# Antibody substitutions against a DUF2383 domain-containing protein

The target is a DUF2383 domain-containing protein from Bacillales: MENEEDLQQFLQASIDHEEEMMRTYLIEAERIHRNDDLKLRLREFAEGNAKRSRQLIDEMNRMRDA

The starting antibody Fv, numbered sequentially along its heavy (H:) and light (L:) chains, is: VH: QVQLVQSGAEVKKPGASVKVSCKASGYSFTGYKMHWVRQAPGQGLEWMGRISPANGDTKYAPRLQDRVTMTRDTSTSTVYMELSSLRSEDTAVYYCARENYSSPGYWGQGTTVTVSS VL: DVVMTQSPLSLPVTLGQPASISCKSSQSITIADYYQRLNWFQQRPGQSPRRLIYEISKRDSGVPDRFSGSGSGTDFTLKISRVEAEDVGVYYCMQNLFQEGTFGQGTRLEIK

Predicted starting complex, target first:
């Protein structure tokens, strides 16, 4: 039977990773001035990180609400 | 219940350092990030940085990163914030705050640090 | 860097009347409808800050339903439907999409 504290640590670490990458992509996209396509793709990557982060936050909330 | 209890008030001279502690209880200490936020007298809130207690990873506000250090002791469930090369402008109340739902959700009582000559 | 600008900075309100506080970001902080990094905090006189709202509109546990948050893009609003004496204090918005904490300058709510 899995330890609930270990699962919360895993979920929080996973969220942190997704958010760090999301911020990295957003910041680098703002620095791009002459390649609109790459700028857009980096923002789309950040949206992917945000989606996974949302899903992980929802999992953590389900665990905390149980 | 989540509780964050901070160390007592400090009076320091310019050029010194201060180390404020924040002892956590009522939750899994390593499962949540801890933020530090300060407030100068009559002023607004300023985010200083945060630490991930599981592995000690930190992020600091760029304005402070040369002078601030955050550490933790998992055996005592305590986070520390140390600010060096103190100036009178560092006079403030310093708060620790545990992250919940990706932002600072539970706050300590605050620690007054006064920097005066 | 993202700057969060609140208005008004001082908000006198009659007891029982509504109050509205605006928060504007210097650039869009909306990335997706399901992912909103805008928070509201209350600081009563002499107390630590307290989070009221996270993710634009979600109330923290124990926050009265007279508090509501809304907005998107660059424009966000905290509303209090009927101001009570205990609501006196300073209100801060905070974004945590681009940085992990960028506060507005605060709005002081007072009973007139």
């Amino acid at each position: 039977m899995e330890n609930e504290e270990d699962l919360q640590q895993f979920l929080q670490a996973s969220i942190d990773h997704e958010e760090e990458m999301m911020r990295t992509y957003l910041i680098e996209a703002e620095r791009i001035h002459r390649n609109d396509d790459l700028k857009l793709r980096l923002r789309e990557f950040a949206e992917g990180n945000a989606k996974r982060s949302r899903q992980l936050i929802d999992e953590m909330n389900r665990m905390r609400d149980a | 219940q989540v509780q964050l209890v901070q160390s007592g008030a400090e009076v320091k001279k310019p050029g010194a350092s201060v180390k404020v502690s924040c002892k956590a209880s009522g939750y899994s200490f390593t499962g949540y990030k801890m933020h530090w936020v300060r407030q100068a007298p009559g002023q607004g809130l300023e985010w200083m940085g945060r630490i991930s207690p599981a592995n000690g990873d930190t992020k600091y506000a760029p304005r402070l990163q040369d002078r601030v250090t955050m550490t933790r002791d998992t055996s005592t469930s305590t986070v520390y914030m140390e600010l060096s090369s103190l100036r009178s402008e560092d006079t403030a109340v310093y708060y620790c705050a545990r992250e919940n739902y990706s932002s600072p959700g539970y706050w300590g009582q605050g620690t007054t640090v006064t920097v005066s000559s | 860097d993202v700057v969060m600008t609140q208005s008004p900075l001082s908000l006198p309100v009659t007891l029982g009347q509504p109050a509205s506080i605006s928060c504007k970001s210097s650039q869009s902080i909306t990335i997706a409808d399901y992912y909103q990094r805008l928070n509201w905090f209350q600081q009563r006189p002499g107390q630590s800050p307290r989070r009221l709202i996270y993710e634009i509109s979600k109330r923290d546990s124990g926050v009265p339903d007279r508090f509501s948050g809304s907005g998107s893009g660059t424009d966000f609003t905290l509303k209090i439907s009927r101001v009570e004496a205990e609501d006196v204090g300073v209100y801060y918005c905070m974004q945590n999409l681009f940085q992990e904490g960028t506060f507005g300058q605060g709005t002081r709510l007072e009973i007139k």

All structures and binding effects described here are computed predictions, not laboratory measurements.

## L:Y34→E and L:R37→K

What happens when CDR-L1 trades a tyrosine for glutamate and an arginine for lysine?

Result: The candidate is expected to be a weaker binder, so the start remains the working design. L:Y34 hydrogen-bonds to target E47 and rests against K51 and R54, while L:R37 forms a salt bridge with target E19. The candidate cannot be placed reliably, leaving its contacts unknown.

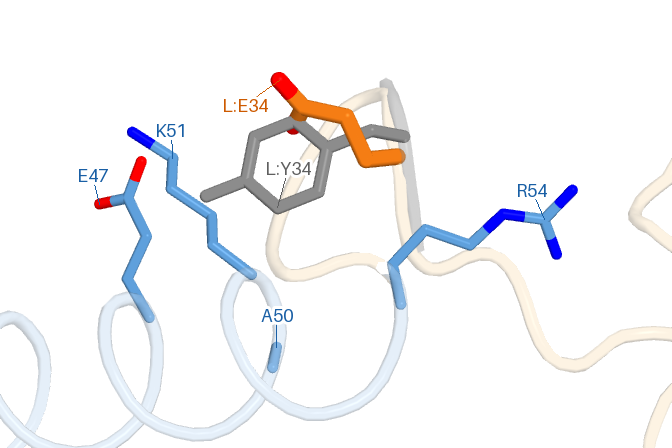
L:Y34→E is shown with the old side chain gray, the new one orange, and target E47, A50, K51 and R54 blue. These views use one predicted model apiece and draw its polar contacts as dashes; the text goes by what most predictions agree on, which may be fewer bonds.

## H:N100→S and L:Y34→W

How does a larger CDR-L1 ring fare alongside a smaller CDR-H3 residue?

Result: A weaker binder is expected, and neither substitution is kept. H:N100 has no stable target contact. Tryptophan might fit poorly where L:Y34 meets target E47, K51 and R54, but no dependable structure supports that inference.

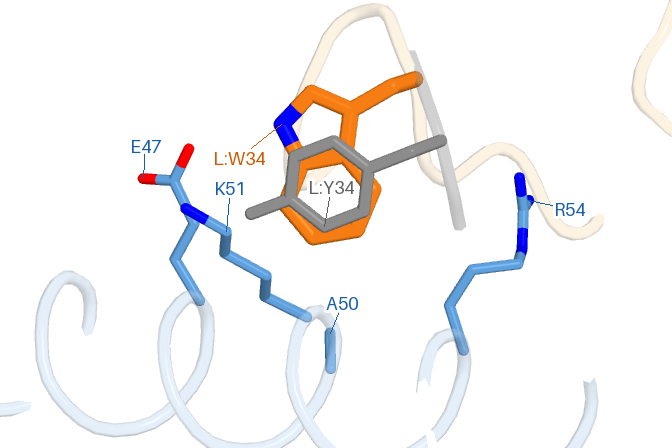
L:Y34→W appears beside target E47, A50, K51 and R54.

## H:Y32→N and L:R37→Y

What if CDR-H1 loses a tyrosine and CDR-L1 gains one?

Result: Expected binding is about the same, and the working design stands. H:N32 only grazes target R64, against which the tyrosine packs. L:Y37 exchanges the salt bridge with target E19 for a hydrogen bond to R54, and L:Y35 loses its hydrogen bond to E19. Gains and losses may balance.

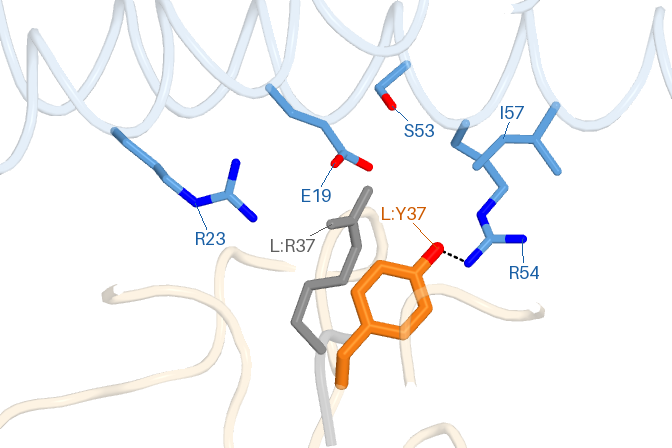
L:R37→Y is drawn with target E19, R23, S53, R54 and I57.

## H:S28→K and L:Y35→I

What follows from lysine in CDR-H1 and isoleucine in CDR-L1?

Result: The candidate is expected to be a comparable binder and is not adopted. H:K28, like the serine, merely brushes the target around Q8. L:I35 gives up the hydrogen bond to target E19 and contact with S53, but still covers M22 and A50, which may be enough.

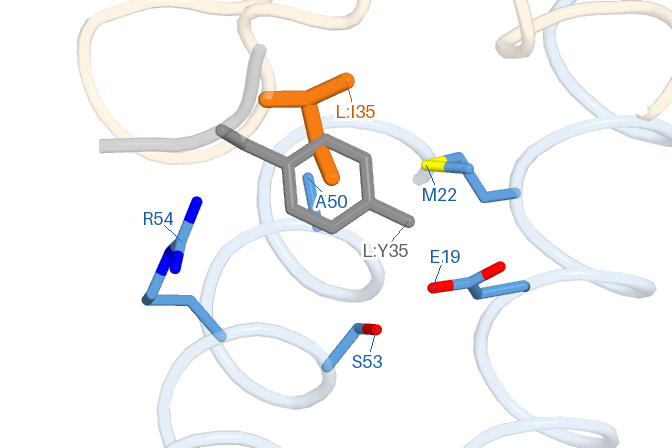
L:Y35→I is shown among target E19, M22, A50, S53 and R54.

## L:R37→Y and L:L97→D

How does tyrosine in CDR-L1 combine with aspartate in CDR-L3?

Result: This pair is expected to give a weaker binder and is dropped. L:R37 pairs with target E19, while L:L97 lies against M22 and L26 and makes a backbone hydrogen bond to R23. A charge may suit that hydrophobic patch poorly, though the new contacts are unresolved.

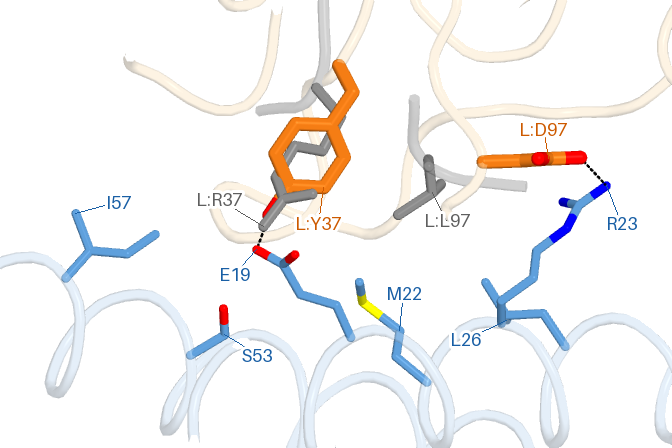
L:R37→Y and L:L97→D appear with target E19, M22, R23 and L26.

## H:G31→Q and H:A54→Y

What happens when two small heavy-chain residues grow?

Result: The candidate is expected to be a stronger binder and becomes the working design. Glycine only skims target Q12, whereas H:Q31 packs against E5 and Q9, hydrogen-bonds to Q9 and makes a backbone hydrogen bond to R64. Unlike alanine, H:Y54 engages the target, hydrogen-bonding to D6 and leaning on Q9. Together, the longer polar side chains plausibly reach underused helix surface.

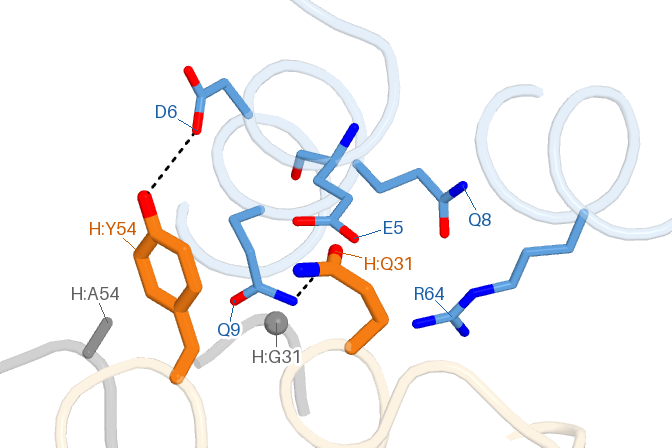
H:G31→Q and H:A54→Y are shown with target E5, D6, Q8, Q9 and R64.

## H:T30→P, H:Y54→I and L:D33→I

What do these nonpolar replacements do?

Result: Weaker binding is predicted, so none is retained. H:I54 contacts target Q8 and Q9 but cannot make tyrosine's hydrogen bond to D6, and H:Q31 loses its bond to Q9. H:T30 touches the target only lightly, and H:P30, L:D33 and L:I33 make no lasting contact. The lost hydrogen bonds may contribute.

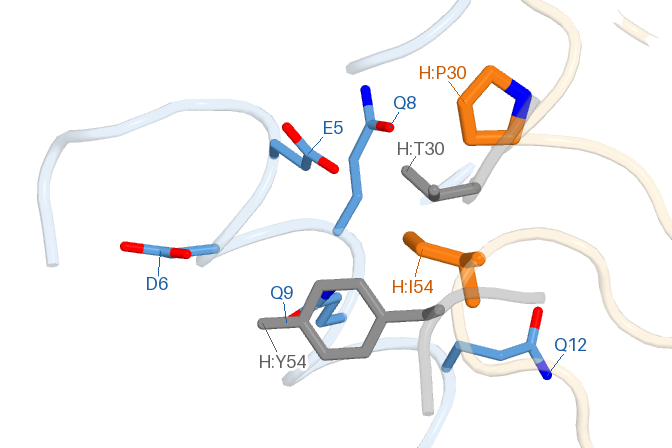
H:Y54→I and H:T30→P appear near target E5, D6, Q8, Q9 and Q12.

## L:A32→T and L:Y34→P

How does CDR-L1 respond to threonine and proline?

Result: The expectation is a weaker binder, and the working design stays. L:T32, like alanine, just grazes target E47. L:Y34 here covers target E47, A50 and K51, with a backbone hydrogen bond to R54, whereas proline scarcely reaches R54. The antibody shifts position, perhaps because proline constrains the loop.

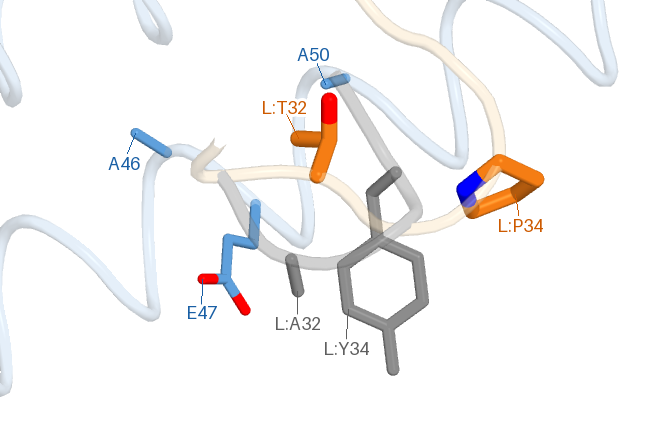
L:Y34→P and L:A32→T are shown with target A46, E47 and A50, the old binder overlaid on the new pose.

## L:Y34→W and L:R37→M

What if tryptophan comes with methionine?

Result: A much weaker binder is expected, and both are discarded. Methionine cannot reproduce the salt bridge from L:R37 to target E19, and tryptophan may crowd tyrosine's site at target E47, A50 and K51. Without a reliable placement, these explanations are tentative.

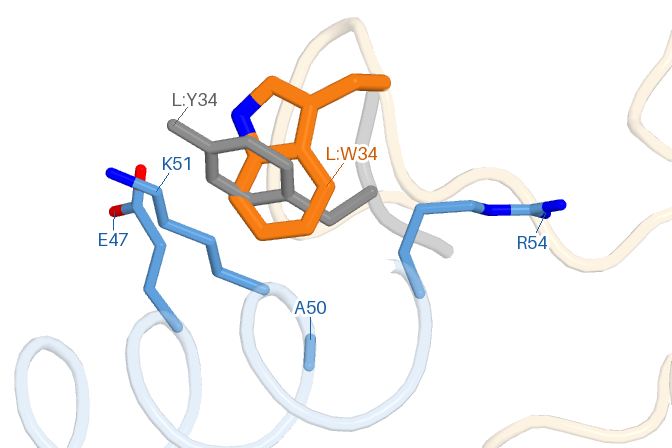
L:Y34→W is drawn against target E47, A50, K51 and R54.

## H:Y101→R, H:S102→T and L:Y34→I

What comes of an arginine and two branched side chains?

Result: This candidate is expected to be a stronger binder, and all three substitutions enter the working design. H:R101 keeps tyrosine's packing against target N61, adding a hydrogen bond to it and a salt bridge with D65. H:T102 settles against target I57, which serine only brushes. L:I34 rests on target K51 and R54, giving up tyrosine's packing at E47 and A50 and its backbone hydrogen bond. Charge pairing and threonine's extra methyl may help, but no substitution is isolated.

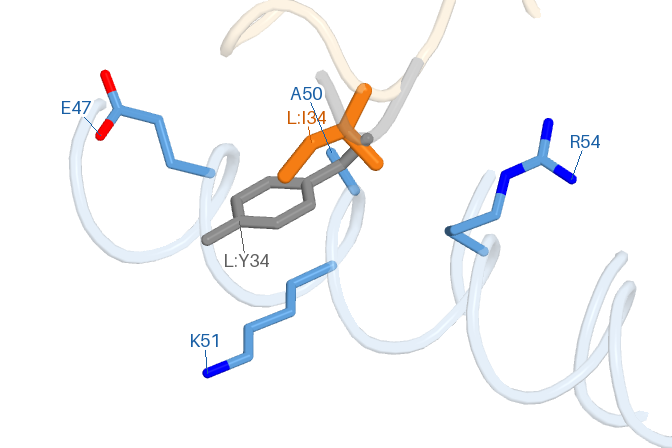
L:Y34→I appears with target E47, A50, K51 and R54.

## H:K59→Q, H:R101→K and L:Y35→I

What happens when two basic residues and a tyrosine change?

Result: Predicted binding is far weaker, so the working design is unchanged. H:Q59 loses the salt bridge with target E20, although it removes a positive charge near R23. H:K101 hardly reaches target N61 and no longer pairs with D65. L:I35 keeps target M22 but trades E19 for A50. Since that isoleucine appears in an earlier neutral candidate, the lost salt bridges seem likelier causes.

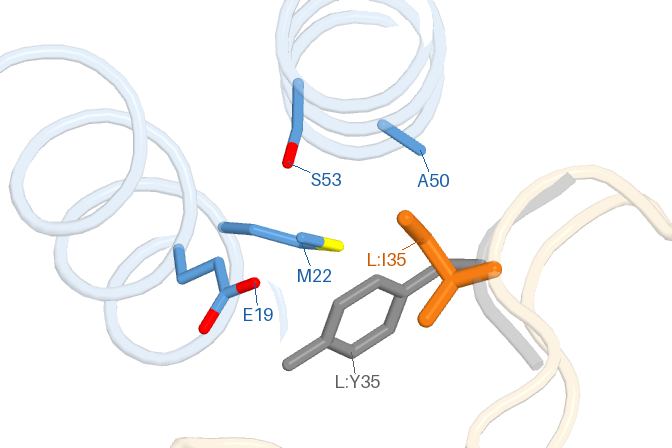
L:Y35→I is shown beside target E19, M22, A50 and S53.

## H:S28→H, H:Q31→A and L:E55→L

How do these CDR-H1 and CDR-L2 changes combine?

Result: They are expected to make a much weaker binder and are set aside. H:S28 hydrogen-bonds to target E5, H:Q31 to Q9, and L:E55 forms a salt bridge with R54. Alanine and leucine cannot supply the latter two interactions, a possible explanation, although the candidate's binding position is uncertain.

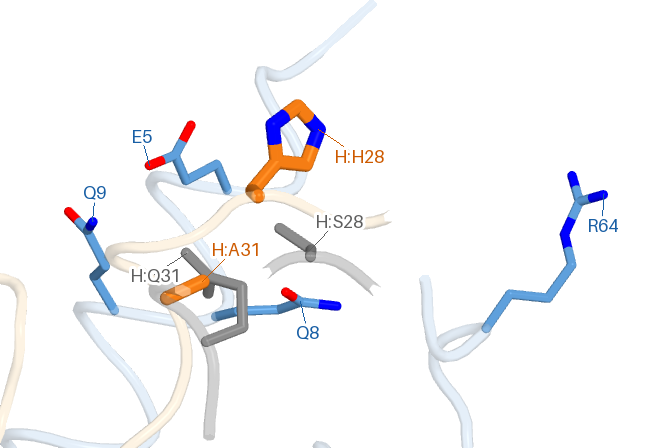
H:Q31→A and H:S28→H appear with target E5, Q8, Q9 and R64.

## H:S28→L, H:T30→D and L:F98→M

What if CDR-H1 takes leucine and aspartate while CDR-L3 takes methionine?

Result: The candidate is expected to be a far weaker binder and is not kept. H:L28 replaces a hydrogen bond to target E5 with packing, while H:D30, like threonine, skims Q9. L:M98 contacts target R23 and L26 instead of phenylalanine's E19, M22 and R23. Hydrogen bonds from H:Q31 to target Q9 and H:R101 to N61 also disappear, suggesting wider disruption.

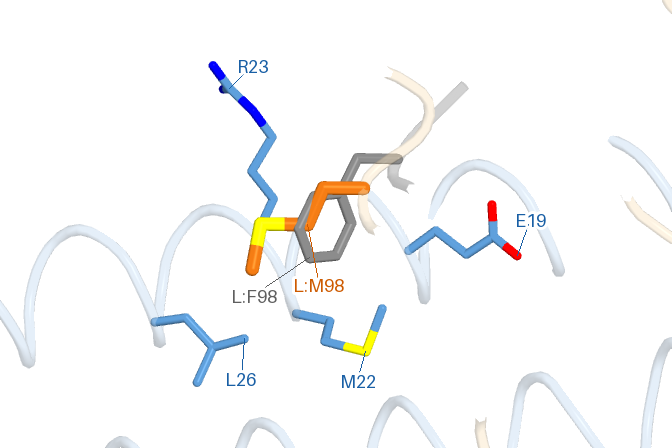
L:F98→M is drawn with target E19, M22, R23 and L26.

## H:Y54→L, H:R101→K and L:Q99→K

What is the effect of a leucine and two lysines?

Result: Much weaker binding is expected, and the working design stands. H:Y54 contacts target Q9, H:R101 engages N61 and D65, and L:Q99 lies against D16. Lysine may lack arginine's reach at H:101, but there is no trustworthy structure to explain the drop.

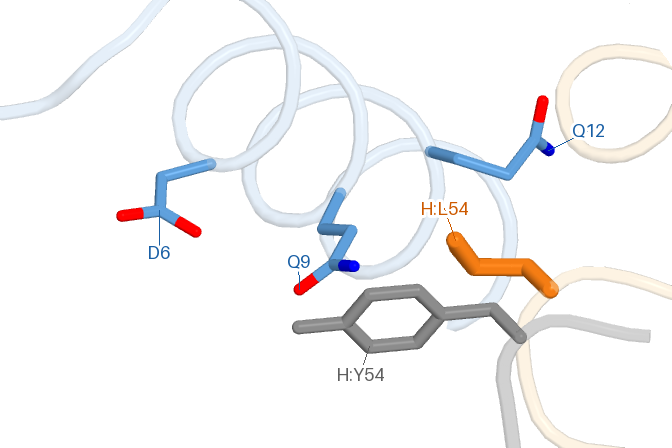
H:Y54→L appears near target D6, Q9 and Q12.

## H:Q31→H and L:Y35→N

How do histidine and asparagine compare with glutamine and tyrosine?

Result: The pair is expected to yield a much weaker binder and is not adopted. H:H31 leaves target E5 and Q9 for Q8 and closer engagement with R64. L:N35 leaves target E19 and M22 for A50, hydrogen-bonding to its backbone. H:S28 and H:R101 also lose hydrogen bonds, and the new contacts apparently do not compensate.

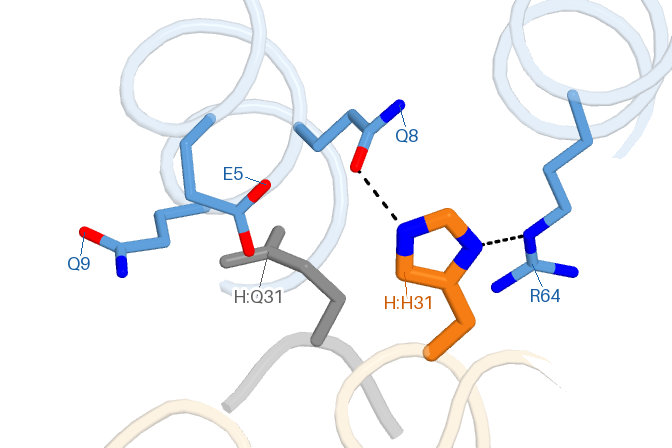
H:Q31→H is shown with target E5, Q8, Q9 and R64.

## The design with H:G31→Q, H:A54→Y, H:Y101→R, H:S102→T and L:Y34→I

This is the best design overall, expected to be a much stronger binder than the start, with a moderately confident predicted interface.

Its sequence is: VH: QVQLVQSGAEVKKPGASVKVSCKASGYSFTQYKMHWVRQAPGQGLEWMGRISPYNGDTKYAPRLQDRVTMTRDTSTSTVYMELSSLRSEDTAVYYCARENRTSPGYWGQGTTVTVSS VL: DVVMTQSPLSLPVTLGQPASISCKSSQSITIADIYQRLNWFQQRPGQSPRRLIYEISKRDSGVPDRFSGSGSGTDFTLKISRVEAEDVGVYYCMQNLFQEGTFGQGTRLEIK

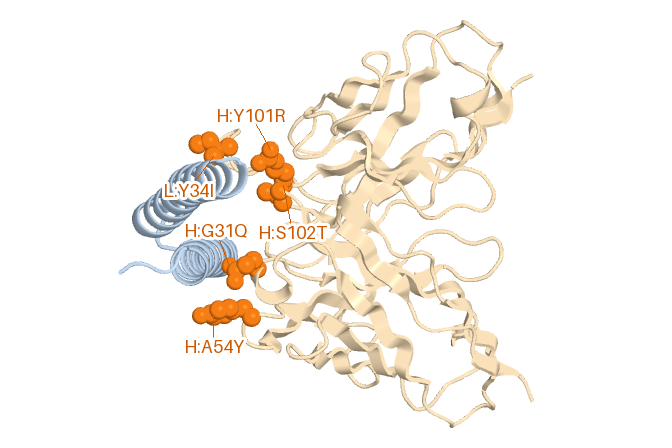
The final complex shows the target in pale blue and the binder in pale orange, with substituted side chains as orange spheres.

## What this target wants from a binder

The predictions favor long, hydrogen-bonding heavy-chain residues: H:Q31 and H:Y54 around target Q9, and H:R101 at N61 and D65. They also favor compact, branched residues, H:T102 against target I57 and L:I34 against K51 and R54. Because substitutions come in groups, these individual preferences are inferences.

The favored design has aromatic L:Y35 and L:F98 over target E19 and M22, and nonpolar L:I31 over M22 and L26. Salt bridges join H:K33, H:K59, L:R37, L:E55 and L:E100 to target D16, E20, E19, R54 and R23, respectively.

The predictions disfavor combinations containing glutamate, tryptophan or proline at L:34, lysine at H:101, alanine or histidine at H:31, leucine or isoleucine at H:54, aspartate at L:97, or methionine at L:98.